Side-chain swaps in a minibinder against a threonyl-tRNA synthetase editing domain

The site posed a problem of mixed chemistry: a binder had to cover a small nonpolar patch while accommodating the acidic, basic and amide side chains around it. The target was a threonyl-tRNA synthetase editing domain-containing protein, and the binder was a 71-residue minibinder. All structures and binding outcomes here were computed predictions, not measurements.

Target sequence: MKLLFIHSEWMKYEVRKKTKIAQRLEEKDKKKKFGQVLVVKICAESKDENKDDILEKTARNIKDIAKKVGESNIVLFPFAHLSDDLSNPVFALELIKNLKKCLEKSGYIVDTVPFGWVKKWSLETKGHPLAVLSRRL

Starting binder sequence: GLSPAEFEARYERISARMIALHPSGGEMTDAEGDEFEREVREALERAGGRRLLFLRVALDFLAELRERKRQ

Here is the predicted structure of the unmutated complex.
């Protein structure tokens, strides 16, 4: 599991093209803007398929960073470019869905970036010492 | 339990089926769903600890697909 945290002034995305593994989307989810947000780029790796605690460890790491930067808004961003050793894509999508539920139960406001779509996206970092962090699980 | 080669073959079939079913969302017959569920459960039973989270997630994915079809 590889995570890249970007505490951002804003973030936006727009889906452009389906891939073979495109998540089903409603029209309202094809384009979104977020204000201040902790963007969490997530790459599930093949070895994560053997780790029973990976969901809990990932949620713990996200909550730790969110608390450190004082952010209640989280966007989970599937981002396969962080690793050469990817998990099954459906496993990754299901893990992200469960992660969202777990974080919401902890009191965070959570959304996800569409899985399996080619996207335009942009963000502006907050530019403080903890604004860009990574974790490897 | 299964040999490493036998288990890998089952994992590859389950993995490929998950990918094929994901975009369609609902083109699976009830018989096909029952067969896939049986295949995943048999692999889980004989896994010997191999890919347990993946196999549990495969069952959750199948359950989600079947629930979506009923709606």
């Amino acid at each position: 599991m590889k995570l890249l945290f970007i505490h951002s002034e804003w973030m936006k995305y727009e889906v452009r093209k389906k891939t073979k593994i495109a998540q089903r989307l409603e029209e309202k989810d094809k384009k979104k803007k977020f204000g201040q947000v902790l963007v969490v780029k997530i790459c599930a790796e093949s070895k994560d398929e053997n780790k029973d605690d990976i969901l809990e460890k990932t949620a713990r790491n996200i909550k730790d960073i969110a608390k450190k930067v004082g952010e209640s808004n989280i966007v989970l961003f599937p981002f396969a470019h962080l690793s050469d050793d990817l998990s099954n894509p459906v496993f990754a999508l299901e893990l992200i869905k469960n992660l969202k539920k777990c974080l919401e139960k902890s009191g965070y406001i959570v959304d996800t970036v569409p899985f399996g779509w080619v996207k335009k996206w942009s963000l502006e970092t907050k530019g403080h010492p903890l604004a860009v962090l990574s974790r490897r699980l | 339990g299964l040999s490493p080669a036998e288990f890998e073959a089952r994992y590859e079939r389950i993995s490929a089926r998950m990918i094929a079913l994901h975009p369609s969302g609902g083109e699976m017959t009830d018989a096909e769903g029952d067969e896939f569920e049986r295949e995943v459960r048999e692999a889980l039973e004989r896994a010997g600890g191999r890919r347990l989270l993946f196999l549990r997630v495969a069952l959750d994915f199948l359950a989600e697909l079947r629930e979506r079809k009923r709606q």

The binder's first and third helices faced target Pro89, Val90 and Phe91, with target Glu49, Asp52, Asn88 and Glu94 nearby. A script chose the swaps, all in the binder. Each mutant was built from and compared with the baseline, the best design up to that point. Swaps came in pairs, so neither could be assigned the outcome alone.

1. Ile19 to Leu was paired with Phe54 to Leu. Ile19, in the first helix, had rested on target Pro89. Phe54, in the third, had lain against target Glu49, Asn88 and Phe91, with a backbone hydrogen bond to Glu49. The mutant was predicted to bind far less tightly than the baseline. Leu19 still met Pro89, but Leu54 kept only Phe91, and binder Arg51 and Arg56 lost their salt bridges. The smaller side chain may have supported this region less well.

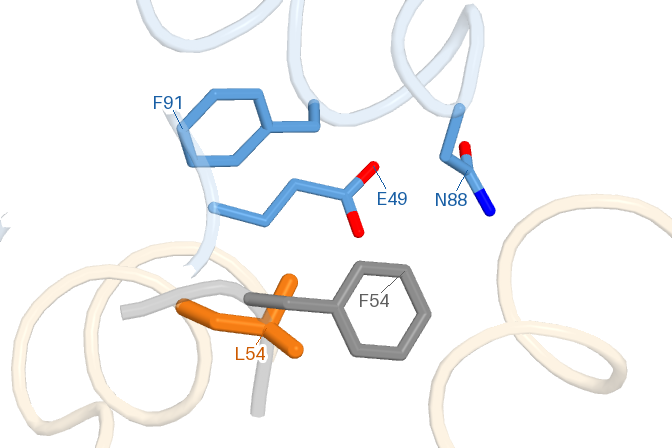
Phe54 to Leu beside target Glu49, Asn88 and Phe91, with the old side chain gray, the new one orange and target residues blue. Only one of the repeated predictions is pictured each time, with dashes for its possible hydrogen bonds; the text counts only contacts that most of the models share.

2. Pro23 to Asp accompanied Phe54 to His. Pro23, in the first helix, had only grazed target Lys20 and Ala22, whereas Phe54 had sat among target Glu49, Asn88 and Phe91. When the pair was modeled, the complex was greatly destabilized. No reliable placement emerged. A smaller, polar ring may have been a poor neighbor for Phe91.

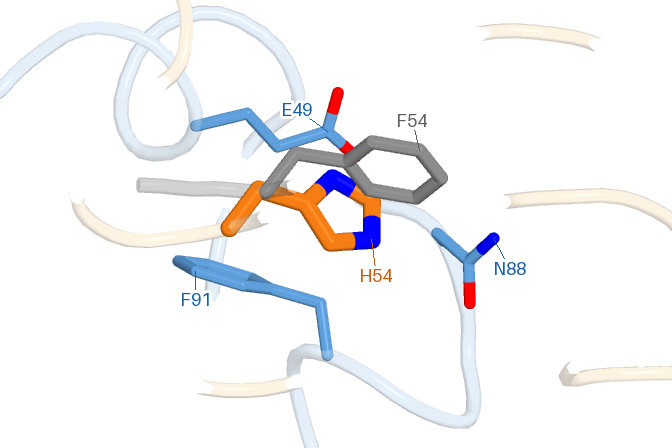
Phe54 to His with target Glu49, Asn88 and Phe91.

3. Ser15 to Leu was combined with Arg51 to Leu. Ser15, in the first helix, had hydrogen-bonded to target Asn88. Arg51, in a loop, had formed a salt bridge with target Glu49 and a backbone hydrogen bond to Asn50. The pair was predicted to be highly detrimental to binding. The binder's position became uncertain, plausibly because nonpolar side chains now faced polar partners.

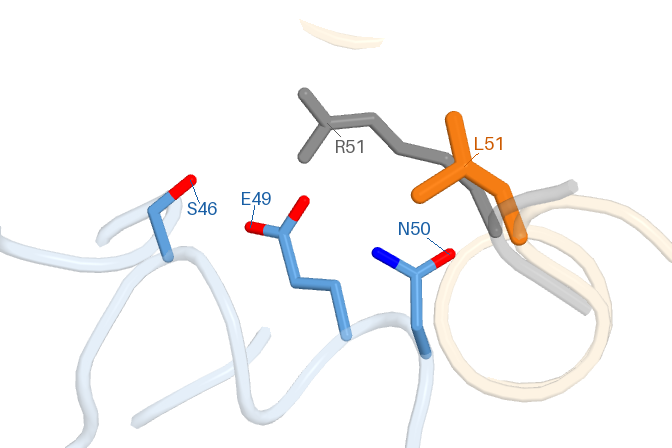
Arg51 to Leu, laid onto the earlier design's pose, with target Ser46, Glu49 and Asn50.

4. Tyr11 to Met came with Ser24 to Asp, both in the first helix. Tyr11 had leaned on and hydrogen-bonded to target Glu49, while Ser24 had brushed target Arg24. In this binder, the swaps sharply reduced predicted binding. The arrangement of the complex was unresolved. Methionine lacks tyrosine's hydroxyl, so losing the bond to Glu49 was one possible cause.

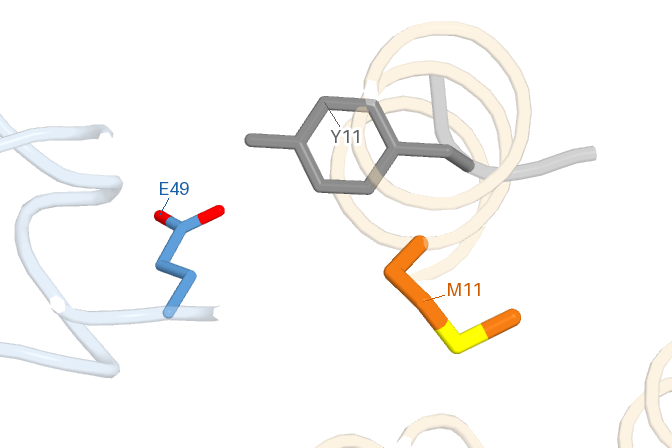
Tyr11 to Met, laid onto the earlier design's pose, with target Glu49.

5. Val57 to Gln and Glu64 to Leu altered the third helix. Val57 had nestled against target Phe91 and Glu94. Glu64 had formed a salt bridge with target Lys97, close to the like-charged Glu94. Introducing both gave much looser predicted binding. No dependable docking was found. A polar amide beside Phe91 and the removal of Lys97's partner probably outweighed any relief of charge repulsion.

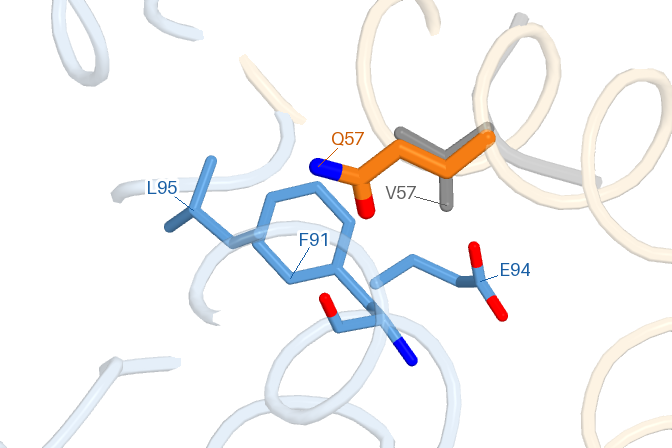
Val57 to Gln, laid onto the earlier design's pose, with target Phe91, Glu94 and Leu95.

6. Tyr11 to Glu was paired with Arg56 to Glu. Tyr11 had hydrogen-bonded to target Glu49, and Arg56, in the third helix, had paired with target Asp52. After these swaps, the binder showed a large loss in predicted affinity. It had no well-defined position. Each swap set a carboxylate opposite another, making repulsion a likely contributor.

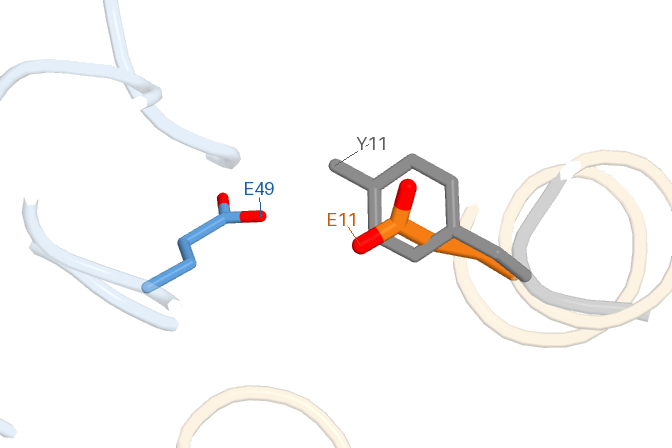
Tyr11 to Glu, laid onto the earlier design's pose, with target Glu49.

7. Ser15 to His accompanied Phe54 to Asn. Both original residues had met target Asn88, and Phe54 had also contacted target Glu49 and Phe91. This mutant was predicted to bind far more weakly than the baseline. Its contacts could not be reliably assigned. Histidine may have crowded a space suited to serine, while asparagine offered Phe91 little nonpolar surface.

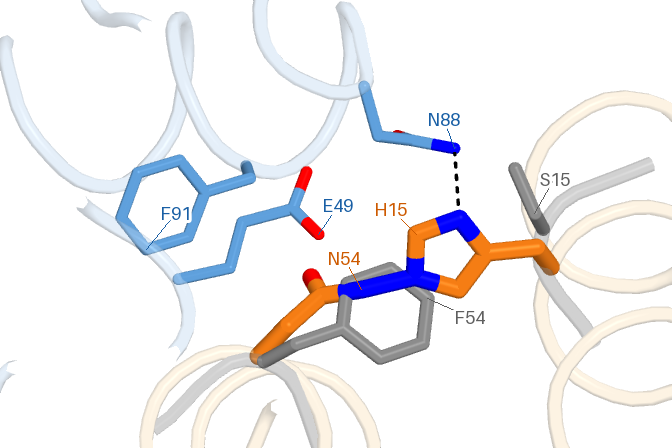
Phe54 to Asn and Ser15 to His with target Glu49, Asn88 and Phe91.

8. Ser24 to Tyr was combined with Leu52 to Arg. Ser24 had skimmed target Arg24, and Leu52, in the third helix, had made only glancing contact with target Glu49 and Asp52. When these were modeled, the stability of the complex was essentially unaffected. Tyr24 found no lasting partner. Arg52 formed a salt bridge with target Asp52 as binder Arg56 lost its own, apparently an even exchange. The starting design remained the baseline.

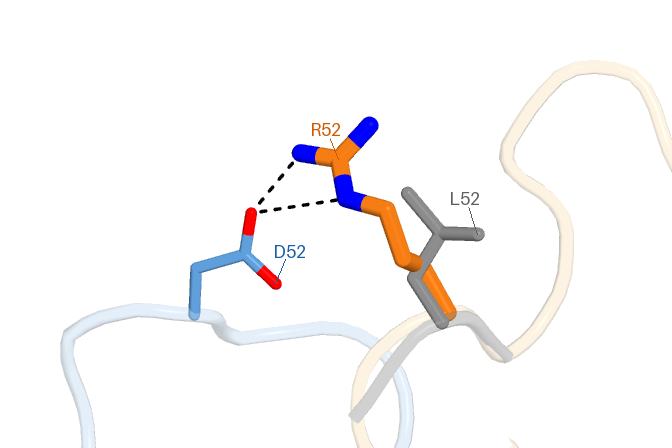
Leu52 to Arg with target Asp52.

9. Met18 to Gln, in the first helix, came with Phe61 to Thr, in the third. Both original residues had covered target Val90, and Phe61 had also lain against target Glu94. The pair was expected to be strongly detrimental to binding. The binder shifted, and although Gln18 still met Val90, Thr61 hardly reached either partner. Reduced nonpolar cover over Val90 was a likely reason.

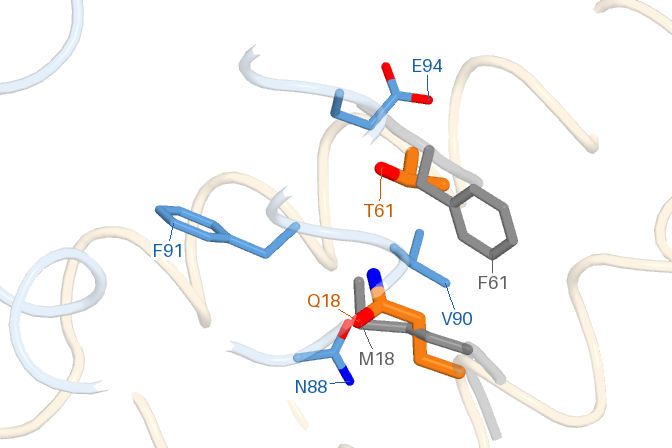
Met18 to Gln and Phe61 to Thr with target Asn88, Val90, Phe91 and Glu94.

10. His22 to Tyr and Pro23 to Glu changed neighbors in the first helix. His22 had hydrogen-bonded to the backbone of target Ile21 and Ala22, touching both and Val90. Pro23 had scarcely reached target Lys20 and Ala22. Together the swaps boosted predicted binding. Tyr22 bonded to the backbone of target Ile21 and Gln23 and contacted Ile21, Val90 and Leu93, while Glu23 settled against target Lys20. The larger ring or the acid's reach toward lysine may have helped. This mutant became the baseline.

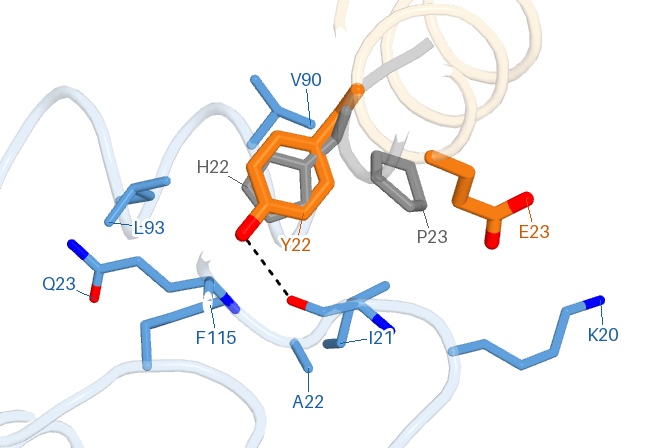
His22 to Tyr and Pro23 to Glu with target Lys20, Ile21, Ala22, Gln23, Val90, Leu93 and Phe115.

11. Glu23 to Gln was paired with Arg51 to Gln. Glu23 had lain along target Lys20, and Arg51 had engaged target Glu49 and Asn50. Introducing both gave looser predicted binding. Binder Gln23 hydrogen-bonded to the Lys20 backbone, and Gln51 kept the backbone bond to Asn50 but lacked the salt bridge. Binder Tyr11 no longer leaned on Glu49. Neutralizing residues near opposite charges may have cost electrostatic attraction.

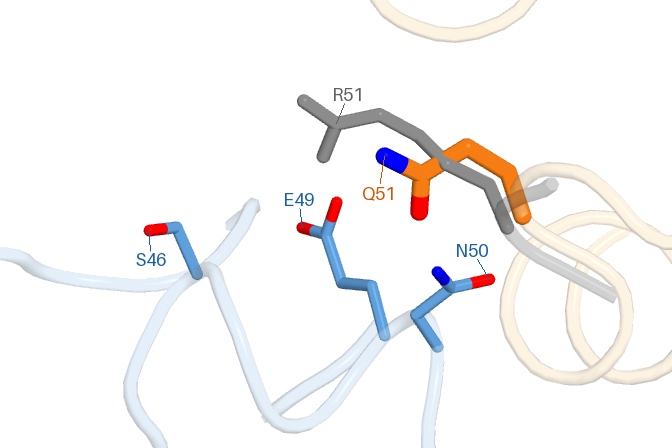
Arg51 to Gln with target Ser46, Glu49 and Asn50.

12. Arg51 to Pro accompanied Leu53 to Ser. Arg51 had bonded to target Glu49 and Asn50. Leu53, in the third helix, had contacted target Lys51 and Phe91, with a backbone hydrogen bond to Glu49. The binder then showed a loss in predicted affinity. Pro51 merely rested on Asn50, while Ser53 bonded to the target Lys51 backbone and still touched Phe91. Binder Arg68 approached the like-charged target Arg24. Lost charge and nonpolar bulk could both have contributed.

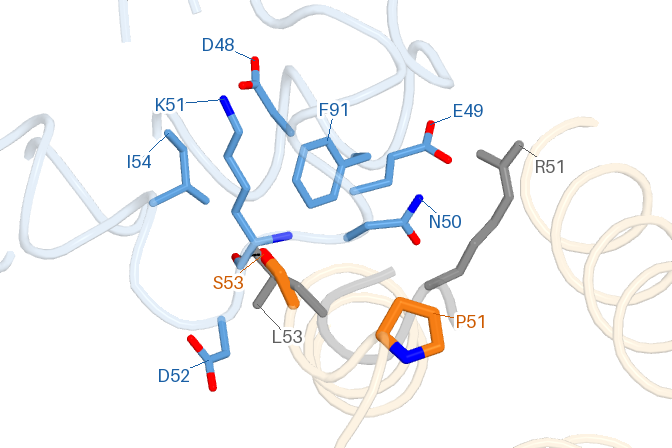
Leu53 to Ser and Arg51 to Pro with target Asp48, Glu49, Asn50, Lys51, Asp52, Ile54 and Phe91.

13. Phe54 to Leu was combined with Arg56 to Gln. Phe54 had contacted target Glu49, Asn88 and Phe91, and Arg56 had paired with target Asp52. The mutant was predicted to bind less tightly than the baseline. Leu54 retained phenylalanine's partners, but Gln56 had no steady contact, and binder Tyr11 stopped leaning on Glu49. Unlike in mutant 8, nothing replaced the bridge to Asp52, which may have mattered alongside the missing ring.

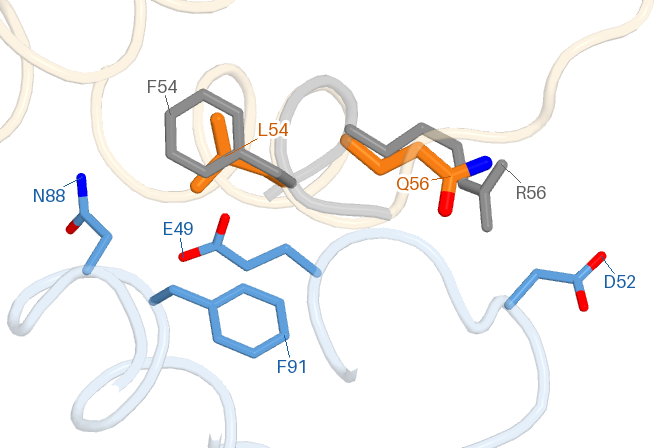
Phe54 to Leu and Arg56 to Gln with target Glu49, Asp52, Asn88 and Phe91.

14. Glu23 to Ala came with Phe54 to Met. Glu23 had touched target Lys20, and Phe54 had sat against target Glu49, Asn88 and Phe91. When these swaps were modeled, the complex was greatly destabilized. Ala23 lost Lys20. Met54 kept the same neighbors without the backbone bond to Glu49, and binder Arg51 came to rest on target Asn50. These modest changes did not readily explain so large a drop.

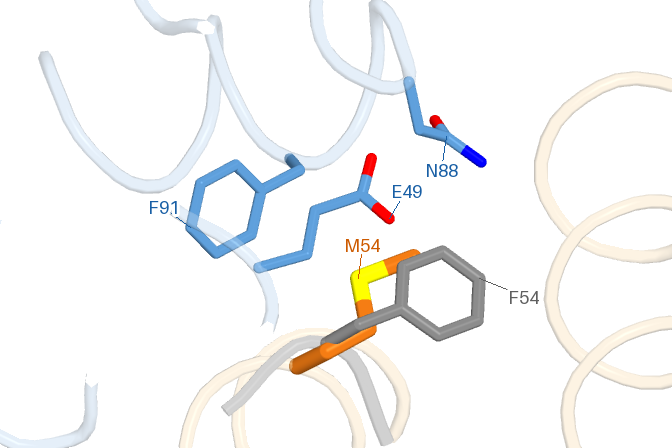
Phe54 to Met with target Glu49, Asn88 and Phe91.

15. Ile19 to Arg was paired with Tyr22 to His. Ile19 had rested on target Pro89. Tyr22 had bonded to the backbone of target Ile21 and Gln23 and contacted Ile21, Val90 and Leu93. The pair was predicted to be beneficial for binding. Arg19 still met Pro89, and His22 kept Ile21 and Val90. Binder Leu52 and Leu53 gained backbone hydrogen bonds to target Asp52, while some binder contacts with target Glu49, Asn50 and Asn88 lapsed. This rearrangement may have helped, though its link to the swaps was unclear. The mutant became the baseline.

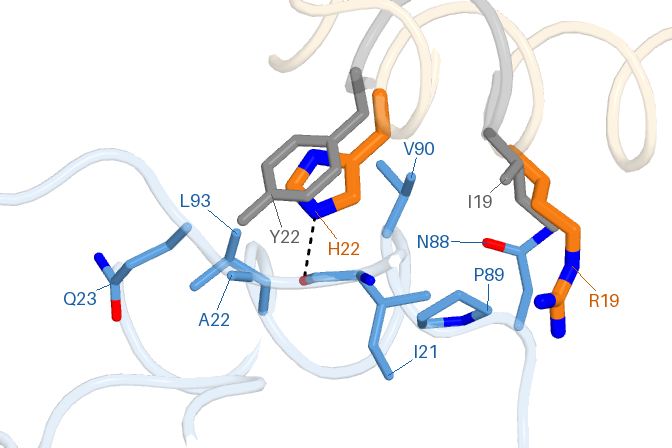
Tyr22 to His and Ile19 to Arg with target Ile21, Ala22, Gln23, Asn88, Pro89, Val90 and Leu93.

16. Glu23 to Asp accompanied Arg51 to Lys, each preserving charge. In this baseline, Glu23 had lain against target Lys20 and Arg51 against target Asn50. The swaps sharply reduced predicted binding. The shorter Asp23 only grazed target Lys20 and Ile21. Lys51 formed a salt bridge with target Glu49 and hydrogen bonds to Ser46 and Asn50, but the backbone of binder Leu53 and Phe54 returned to Glu49, and the backbone bonds to target Asp52 disappeared. The new bonds apparently failed to offset those losses.

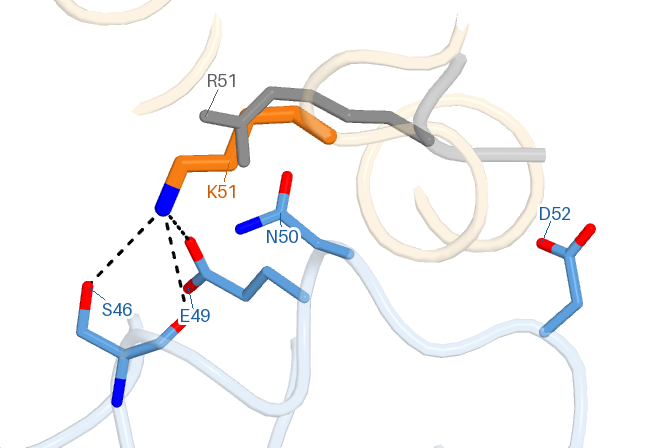
Arg51 to Lys with target Ser46, Glu49, Asn50 and Asp52.

Mutant 15 was the best design overall, predicted to bind far better than the start, with a confidently modeled interface. Because His22 had been restored, it differed only by Ile19 to Arg and Pro23 to Glu.

Final binder sequence: GLSPAEFEARYERISARMRALHESGGEMTDAEGDEFEREVREALERAGGRRLLFLRVALDFLAELRERKRQ

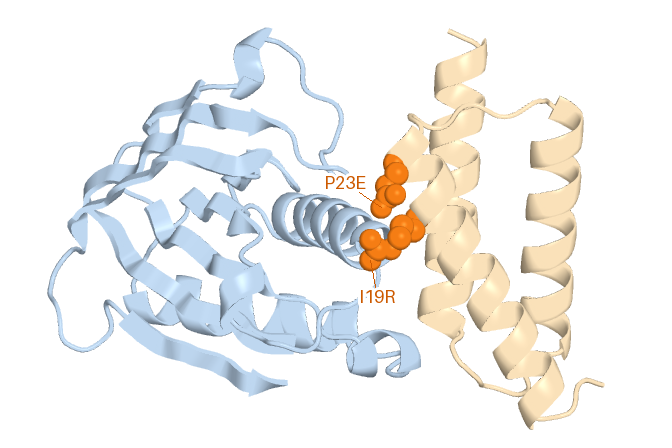
The final complex, with the target pale blue, the binder pale orange and side chains that differ from the start as orange spheres.

Within the limits of paired swaps, the predictions favored nonpolar cover of target Val90 and Phe91 by binder Met18, Leu53, Phe54, Val57 and Phe61. Every mutant replacing Phe54 fared worse, even with leucine or methionine. Around this center, they favored Tyr11 hydrogen-bonding to target Glu49, a small Ser15 at target Asn88, Glu64 opposite target Lys97, and backbone bonds from Leu52 and Leu53 to target Asp52. Arginine suited positions 19 and 51, position 22 accepted histidine or tyrosine, and position 23 did best with glutamate, long enough to reach target Lys20. The predictions argued against smaller or polar residues over the nonpolar patch, acids facing target Glu49 or Asp52, and the assumption that preserving charge or adding a salt bridge would be enough.